# Side-chain requirements for a minibinder against a putative integrase-resolvase

The site on the putative site-specific integrase-resolvase of *Haloechinothrix halophila* posed a problem of mixed chemistry. Nonpolar side chains lay among charged residues and glycine-containing loops, so a binder had to cover hydrophobic surface without stranding polar groups away from water. All structures and binding outcomes described here were computed, and none was measured.

The target, possibly one domain of the protein, had the sequence: MSALLDDHGRLTKDEIESLPRVLTPSEFARLFGVGKSTVYDAIGTGRLPIEPIRIGNRWMFPTLPVIRLLGYEADRAAAEEGR

The starting minibinder, of 76 residues, was: MSVEEEARRFVRELMRREKGGELLSEEDKQAIIWAAYLFFMDLRRNPSRRRRRRARRRIRAVFRRRVRRAARRAAQ

Binder helix 2 lay against the target between Phe28 and Pro49, helix 3 mainly met target residues Arg68 to Glu73, and helix 1 reached target Arg47. Each mutant was made from, and compared with, the best design so far, termed the baseline.

## 1. Positions 34 and 45

With phenylalanine in place of Trp34 and lysine in place of Arg45, the target was predicted to be bound better than by the starting baseline. Tryptophan had rested on target Arg47 and Pro49, whereas the smaller ring met Leu48, Pro49 and Leu69, a plausibly better hydrophobic match. Lysine kept the salt bridge to target Asp41 but lost the hydrogen bond to Ser37. Both substitutions were carried forward, their separate effects unresolved.

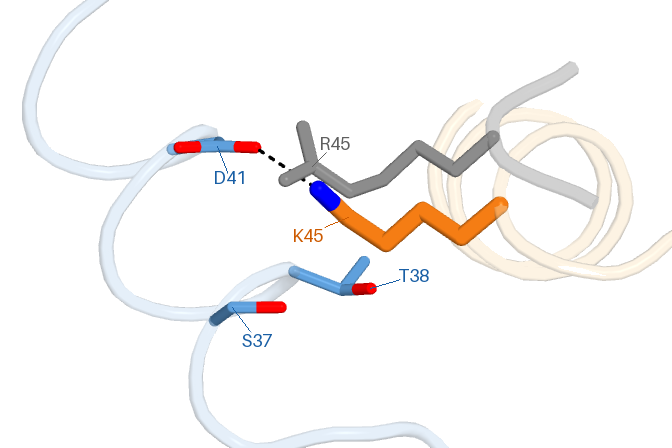
Lysine (orange) in place of Arg45 (gray), with target Ser37, Thr38 and Asp41 (blue). Each close-up shows one of several predicted models, with close polar atoms joined by dashes; a bond that most other predictions lack is treated as absent in the text.

## 2. Position 42

Leucine in place of Asp42 moved predicted binding sharply downward. Aspartate had hydrogen-bonded to target Thr38 and the backbone of Gly35, which a leucine side chain cannot do. The binder adopted a different pose, with leucine against target Glu15 and Leu19, suggesting that those bonds had helped locate helix 2. The baseline was retained.

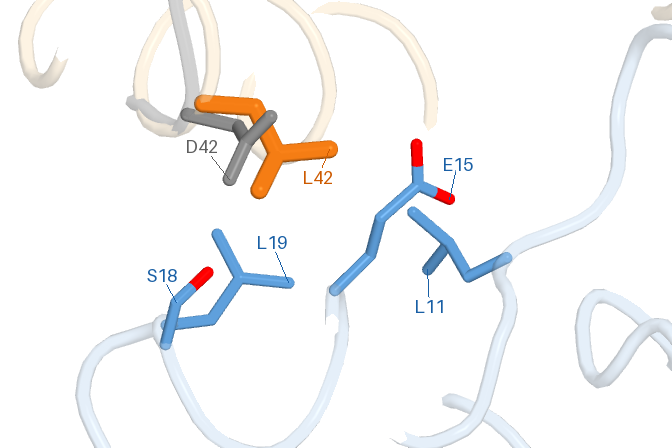
Leucine in place of Asp42, with the old binder overlaid on the new pose, and target Leu11, Glu15, Ser18 and Leu19.

## 3. Position 57

With glutamate in place of Arg57, modelled binding held roughly steady. Arginine had bonded to the backbone of target Asp7 and leaned on His8, while glutamate found no lasting partner. Tolerance of a charge reversal implied that these contacts contributed little. The baseline stood.

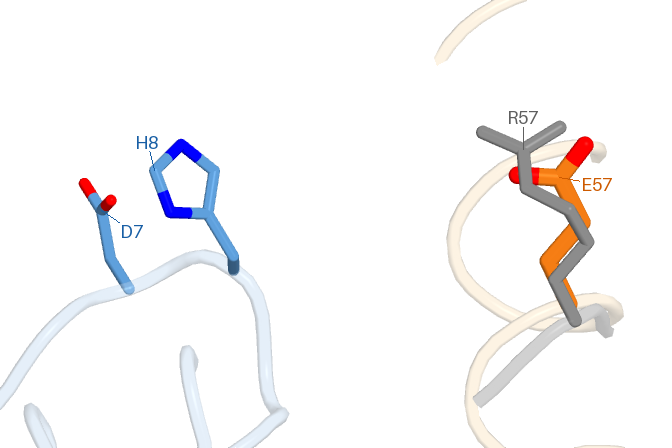
Glutamate in place of Arg57, with target Asp7 and His8.

## 4. Positions 61 and 62

Isoleucine in place of Ala61 and serine in place of Val62 reduced predicted target engagement. Alanine had grazed target His8 and valine had covered Leu70, but neither replacement held a contact. Binder Arg65 and Arg66 also lost their packing against target Tyr72 and Leu69, respectively. Serine may have suited the nonpolar leucine poorly, although added bulk at position 61 could also have been responsible. Neither substitution was kept.

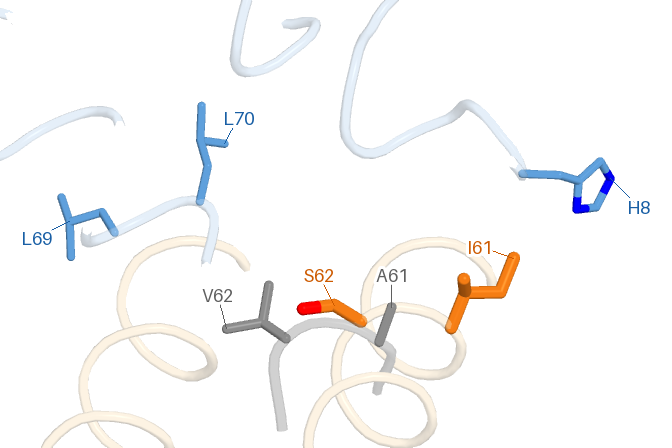
Isoleucine in place of Ala61 and serine in place of Val62, with target His8, Leu69 and Leu70.

## 5. Positions 4 and 65

For arginine in place of Glu4 and alanine in place of Arg65, computed affinity was far down, and the mutant was discarded. The first substitution removed a salt bridge to target Arg47. The second removed hydrogen bonds to the backbone of target Gly9 and Leu70 and contact with Tyr72, leaving only Gly71. Either loss could have mattered.

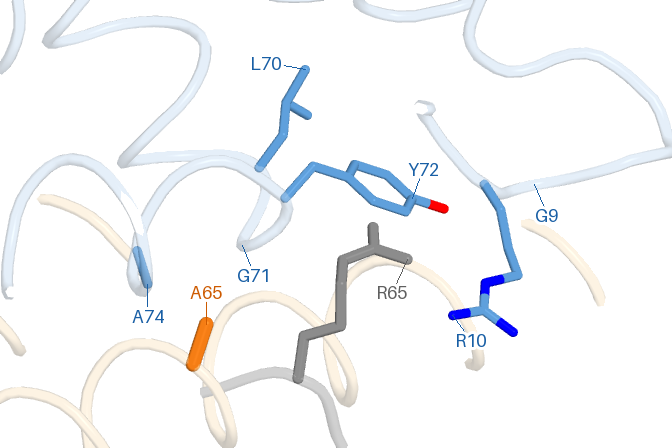
Alanine in place of Arg65, with target Gly9, Leu70, Gly71 and Tyr72.

## 6. Position 65

With leucine in place of Arg65, the target was predicted to be bound far worse than by the baseline, which was retained. Leucine touched target Arg10 and made none of the former hydrogen bonds. Binder Val62 moved from target Leu70 to Leu5, and binder Arg72 lost its salt bridge to target Glu73. Nonpolar bulk apparently could not replace a guanidinium group linking separate stretches of target backbone, an inference that also fitted the alanine mutant.

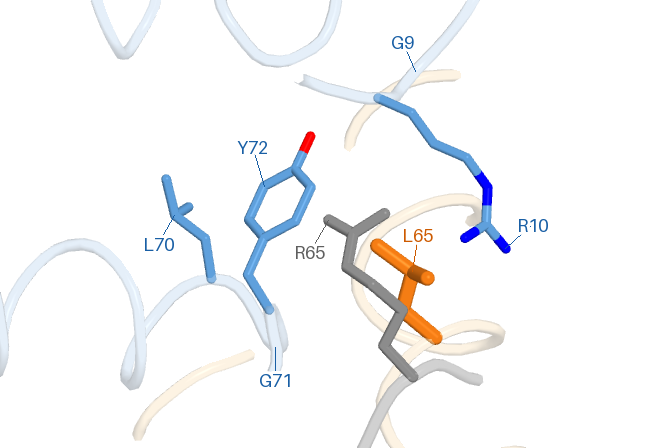
Leucine in place of Arg65, with target Gly9, Arg10, Leu70 and Tyr72.

## 7. Positions 50 and 57

Glutamine in place of Arg50 and valine in place of Arg57 moved predicted binding in no clear direction. Position 50 lost a glancing contact with target Asp7, and valine merely brushed that residue where Arg57 had bonded to its backbone. These arginines appeared dispensable, but the baseline stayed unchanged.

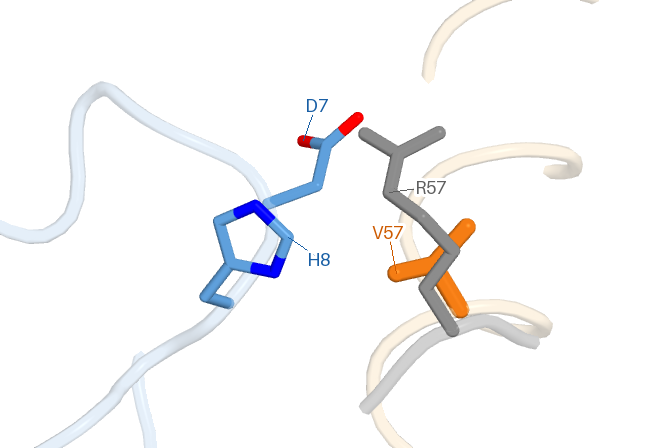
Valine in place of Arg57, with target Asp7 and His8.

## 8. Positions 38 and 66

With methionine in place of Leu38 and histidine in place of Arg66, modelled binding improved, giving a new baseline. Methionine kept contact with target Phe32 and Thr38 and exchanged Phe28 for Val39 and Ala42, perhaps because an unbranched chain followed the surface more easily. Histidine bonded to the target backbone at Leu69 and Gly71, where arginine had used Arg68 and Leu69. Binder Ala31 also settled on target Leu69, and binder Phe34 and Ala35 on target Phe32. The gain could not be assigned to either substitution alone.

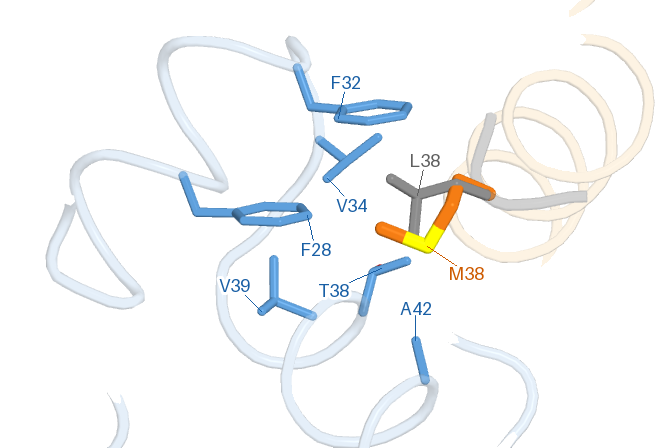
Methionine in place of Leu38, with target Phe28, Phe32, Thr38, Val39 and Ala42.

## 9. Position 41

Alanine in place of Met41 left predicted target engagement comparable to the baseline and was not adopted. Methionine had lain against target Asp41, whereas alanine only skimmed Thr38, and binder Ala35 parted from target Phe32. A nonpolar chain beside a carboxylate had probably offered little.

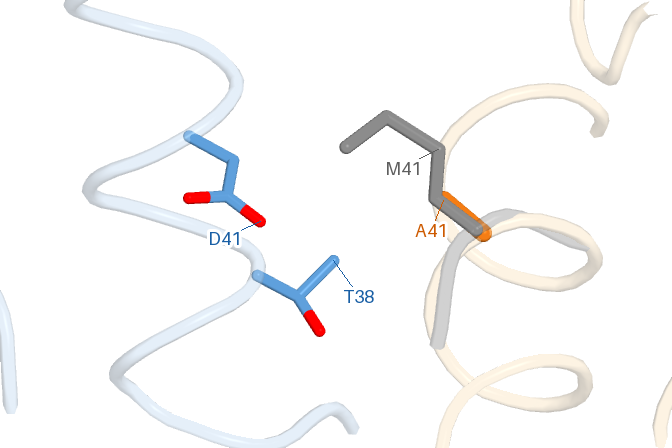
Alanine in place of Met41, with target Thr38 and Asp41.

## 10. Positions 37 and 45

For valine in place of Tyr37 and phenylalanine in place of Lys45, computed affinity fell steeply. Tyrosine had rested on target Arg47 and lysine had paired with Asp41, but neither replacement engaged the target steadily. The pose shifted, and binder Phe34, Ala35 and Met38 lost some packing. One or both original residues may therefore have steadied helix 2, and both were retained.

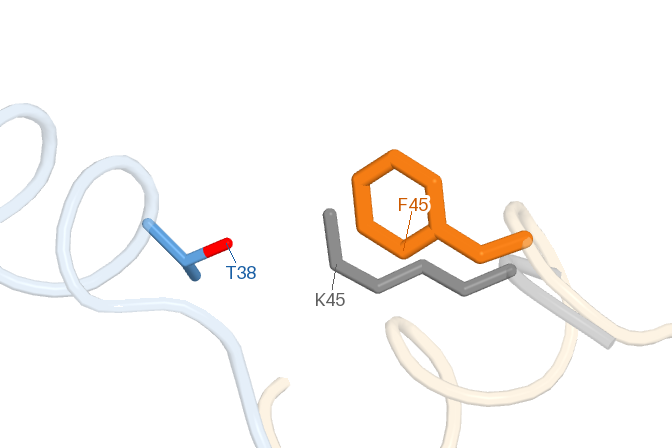
Phenylalanine in place of Lys45, with the old binder overlaid on the new pose, and target Thr38.

## 11. Position 39

With arginine in place of Phe39, the target was predicted to be bound better, and this mutant became the baseline. Aromatic packing against target Phe32 and Val34 gave way to hydrogen bonds with the backbone of Phe32 and Gly33. The gain came although binder Arg58 released target Gly33 and binder Phe34 left target Arg47. The backbone carbonyls here seemed better served by a donor than by a ring.

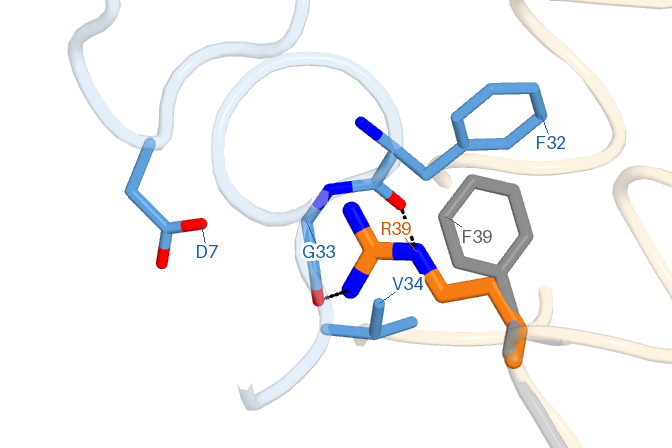
Arginine in place of Phe39, with target Phe32, Gly33 and Val34.

## 12. Positions 4 and 58

With asparagine in place of Glu4 and tyrosine in place of Arg58, modelled binding held about steady. Asparagine still touched target Arg47, without the salt bridge. Tyrosine traded a backbone bond at target Asp7 for one at Leu31 and reached Phe32, while binder Arg39 lost its bond to target Gly33. These effects may have been small or may have cancelled. Neither substitution was kept.

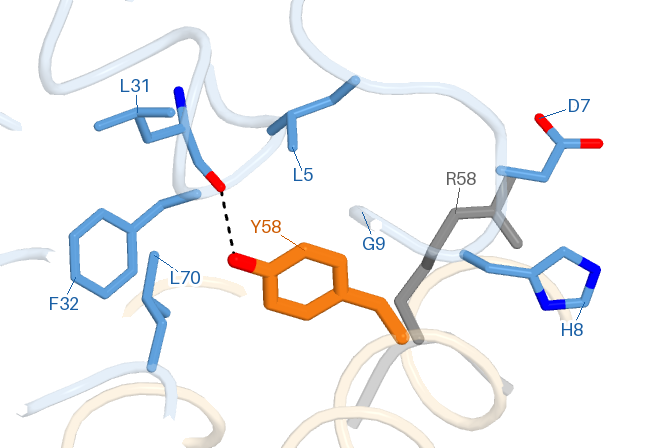
Tyrosine in place of Arg58, with target Asp7, His8, Gly9, Leu31 and Phe32.

## 13. Positions 69 and 72

Glycine in place of Arg69 and lysine in place of Arg72 produced no clear shift in predicted binding, and the baseline stood. Position 69 lost its bonds to the backbone of target Arg68 and Tyr72, and position 72 its salt bridge to target Glu73. The contacts did not explain this tolerance, although water may compete well for polar groups near a helix end.

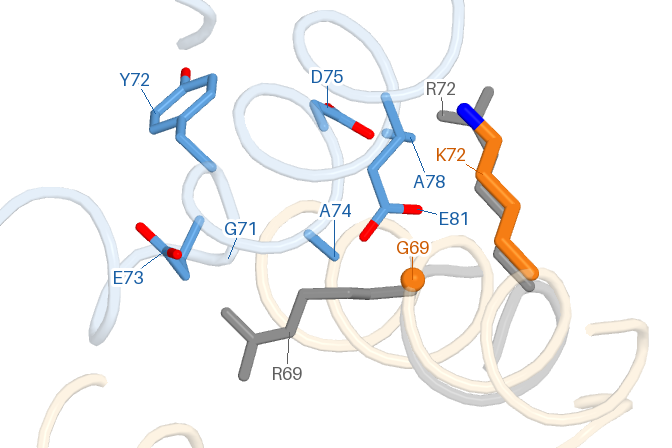
Glycine in place of Arg69 and lysine in place of Arg72, with target Gly71, Tyr72 and Glu73.

## 14. Positions 39 and 54

Lysine in place of both Arg39 and Arg54 gave predicted engagement comparable to the baseline, which was retained. Lys39 preserved the backbone bonds to target Phe32 and Gly33, suggesting that either cationic donor would serve. Lys54 turned a marginal contact with target Asp7 into a salt bridge, without evident benefit.

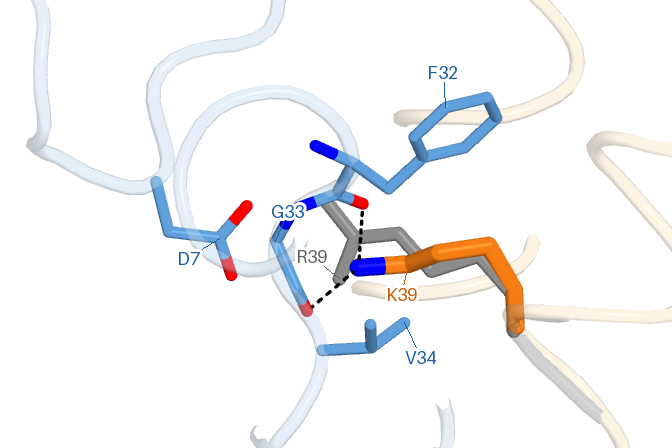
Lysine in place of Arg39, with target Asp7, Phe32 and Gly33.

## 15. Positions 34 and 54

For glutamine in place of Phe34 and lysine in place of Arg54, computed affinity was down, and the mutant was discarded. Glutamine kept target Pro49 and Leu69 but lost Phe32 and Leu48, and binder Met38 left target Thr38 and Val39 for Pro49. Lys54 lost the faint contact with target Asp7. Because that lysine had been tolerated in the preceding mutant, a polar amide on hydrophobic surface was the likelier cause.

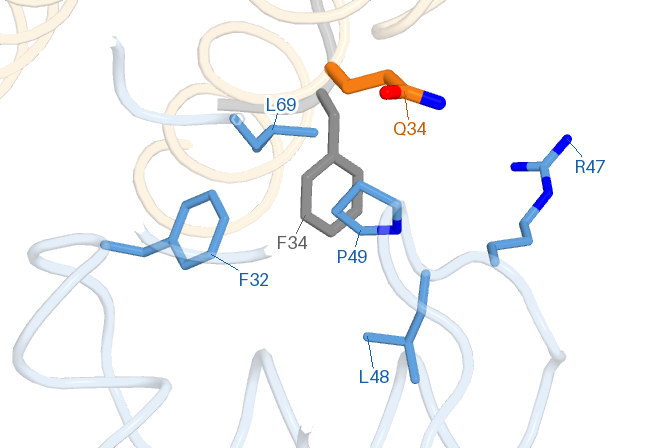
Glutamine in place of Phe34, with target Phe32, Leu48, Pro49 and Leu69.

## 16. Positions 42 and 45

With glycine in place of Asp42 and threonine in place of Lys45, the target was predicted to be bound worse than by the baseline. The hydrogen bonds to target Gly35 and Thr38 and the salt bridge to Asp41 disappeared, and binder Arg39 released target Gly33. Lost polar pairing was a plausible cause, as was the lower helix propensity of both replacements. Neither was kept.

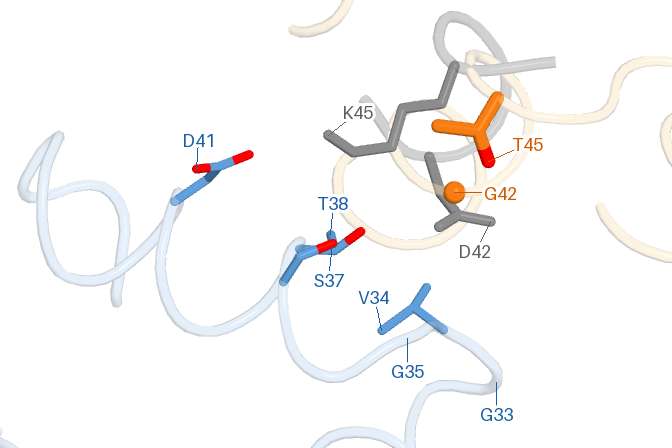
Glycine in place of Asp42 and threonine in place of Lys45, with target Val34, Gly35, Thr38 and Asp41.

## The resulting design and the preferences of the site

The best design was mutant 11, which carried Phe34, Met38, Arg39, Lys45 and His66 and was predicted to bind far better than the start, with a confidently modelled interface.

Its sequence was: MSVEEEARRFVRELMRREKGGELLSEEDKQAIIFAAYMRFMDLRKNPSRRRRRRARRRIRAVFRRHVRRAARRAAQ

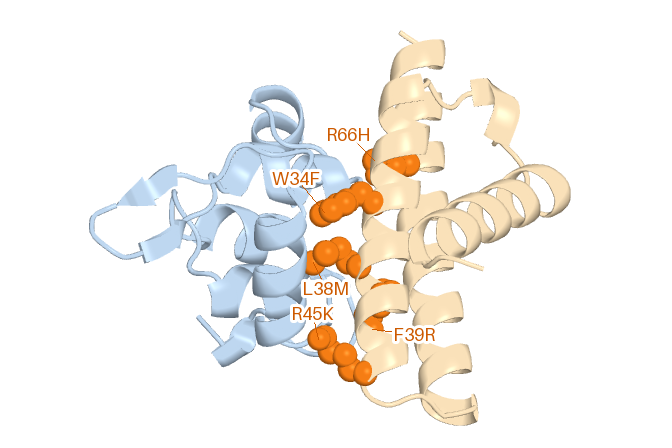
The final complex, with the target pale blue, the binder pale orange and side chains differing from the start as orange spheres.

On binder helix 2, the predictions favored hydrophobic Phe34 and Met38 around target Phe32, although each arrived with another substitution. Beside them, they favored arginine or lysine at position 39 for the target backbone, aspartate at 42 for target Gly35 and Thr38, and probably a cation at 45 for target Asp41. On helix 3, they favored Arg65 as a donor to the target backbone and, less certainly, nonpolar Val62 and hydrogen-bonding His66. Binder positions 41, 50, 54, 57, 58, 69 and 72 tolerated the replacements tried.

The clearest substitutions to avoid were leucine at binder position 42 or 65. Paired substitutions also argued against polar residues at 34 or 62, and against losing Tyr37 together with Lys45. Overall, the predictions favored a hydrophobic patch bordered by side chains able to hydrogen-bond to the target's loop backbone.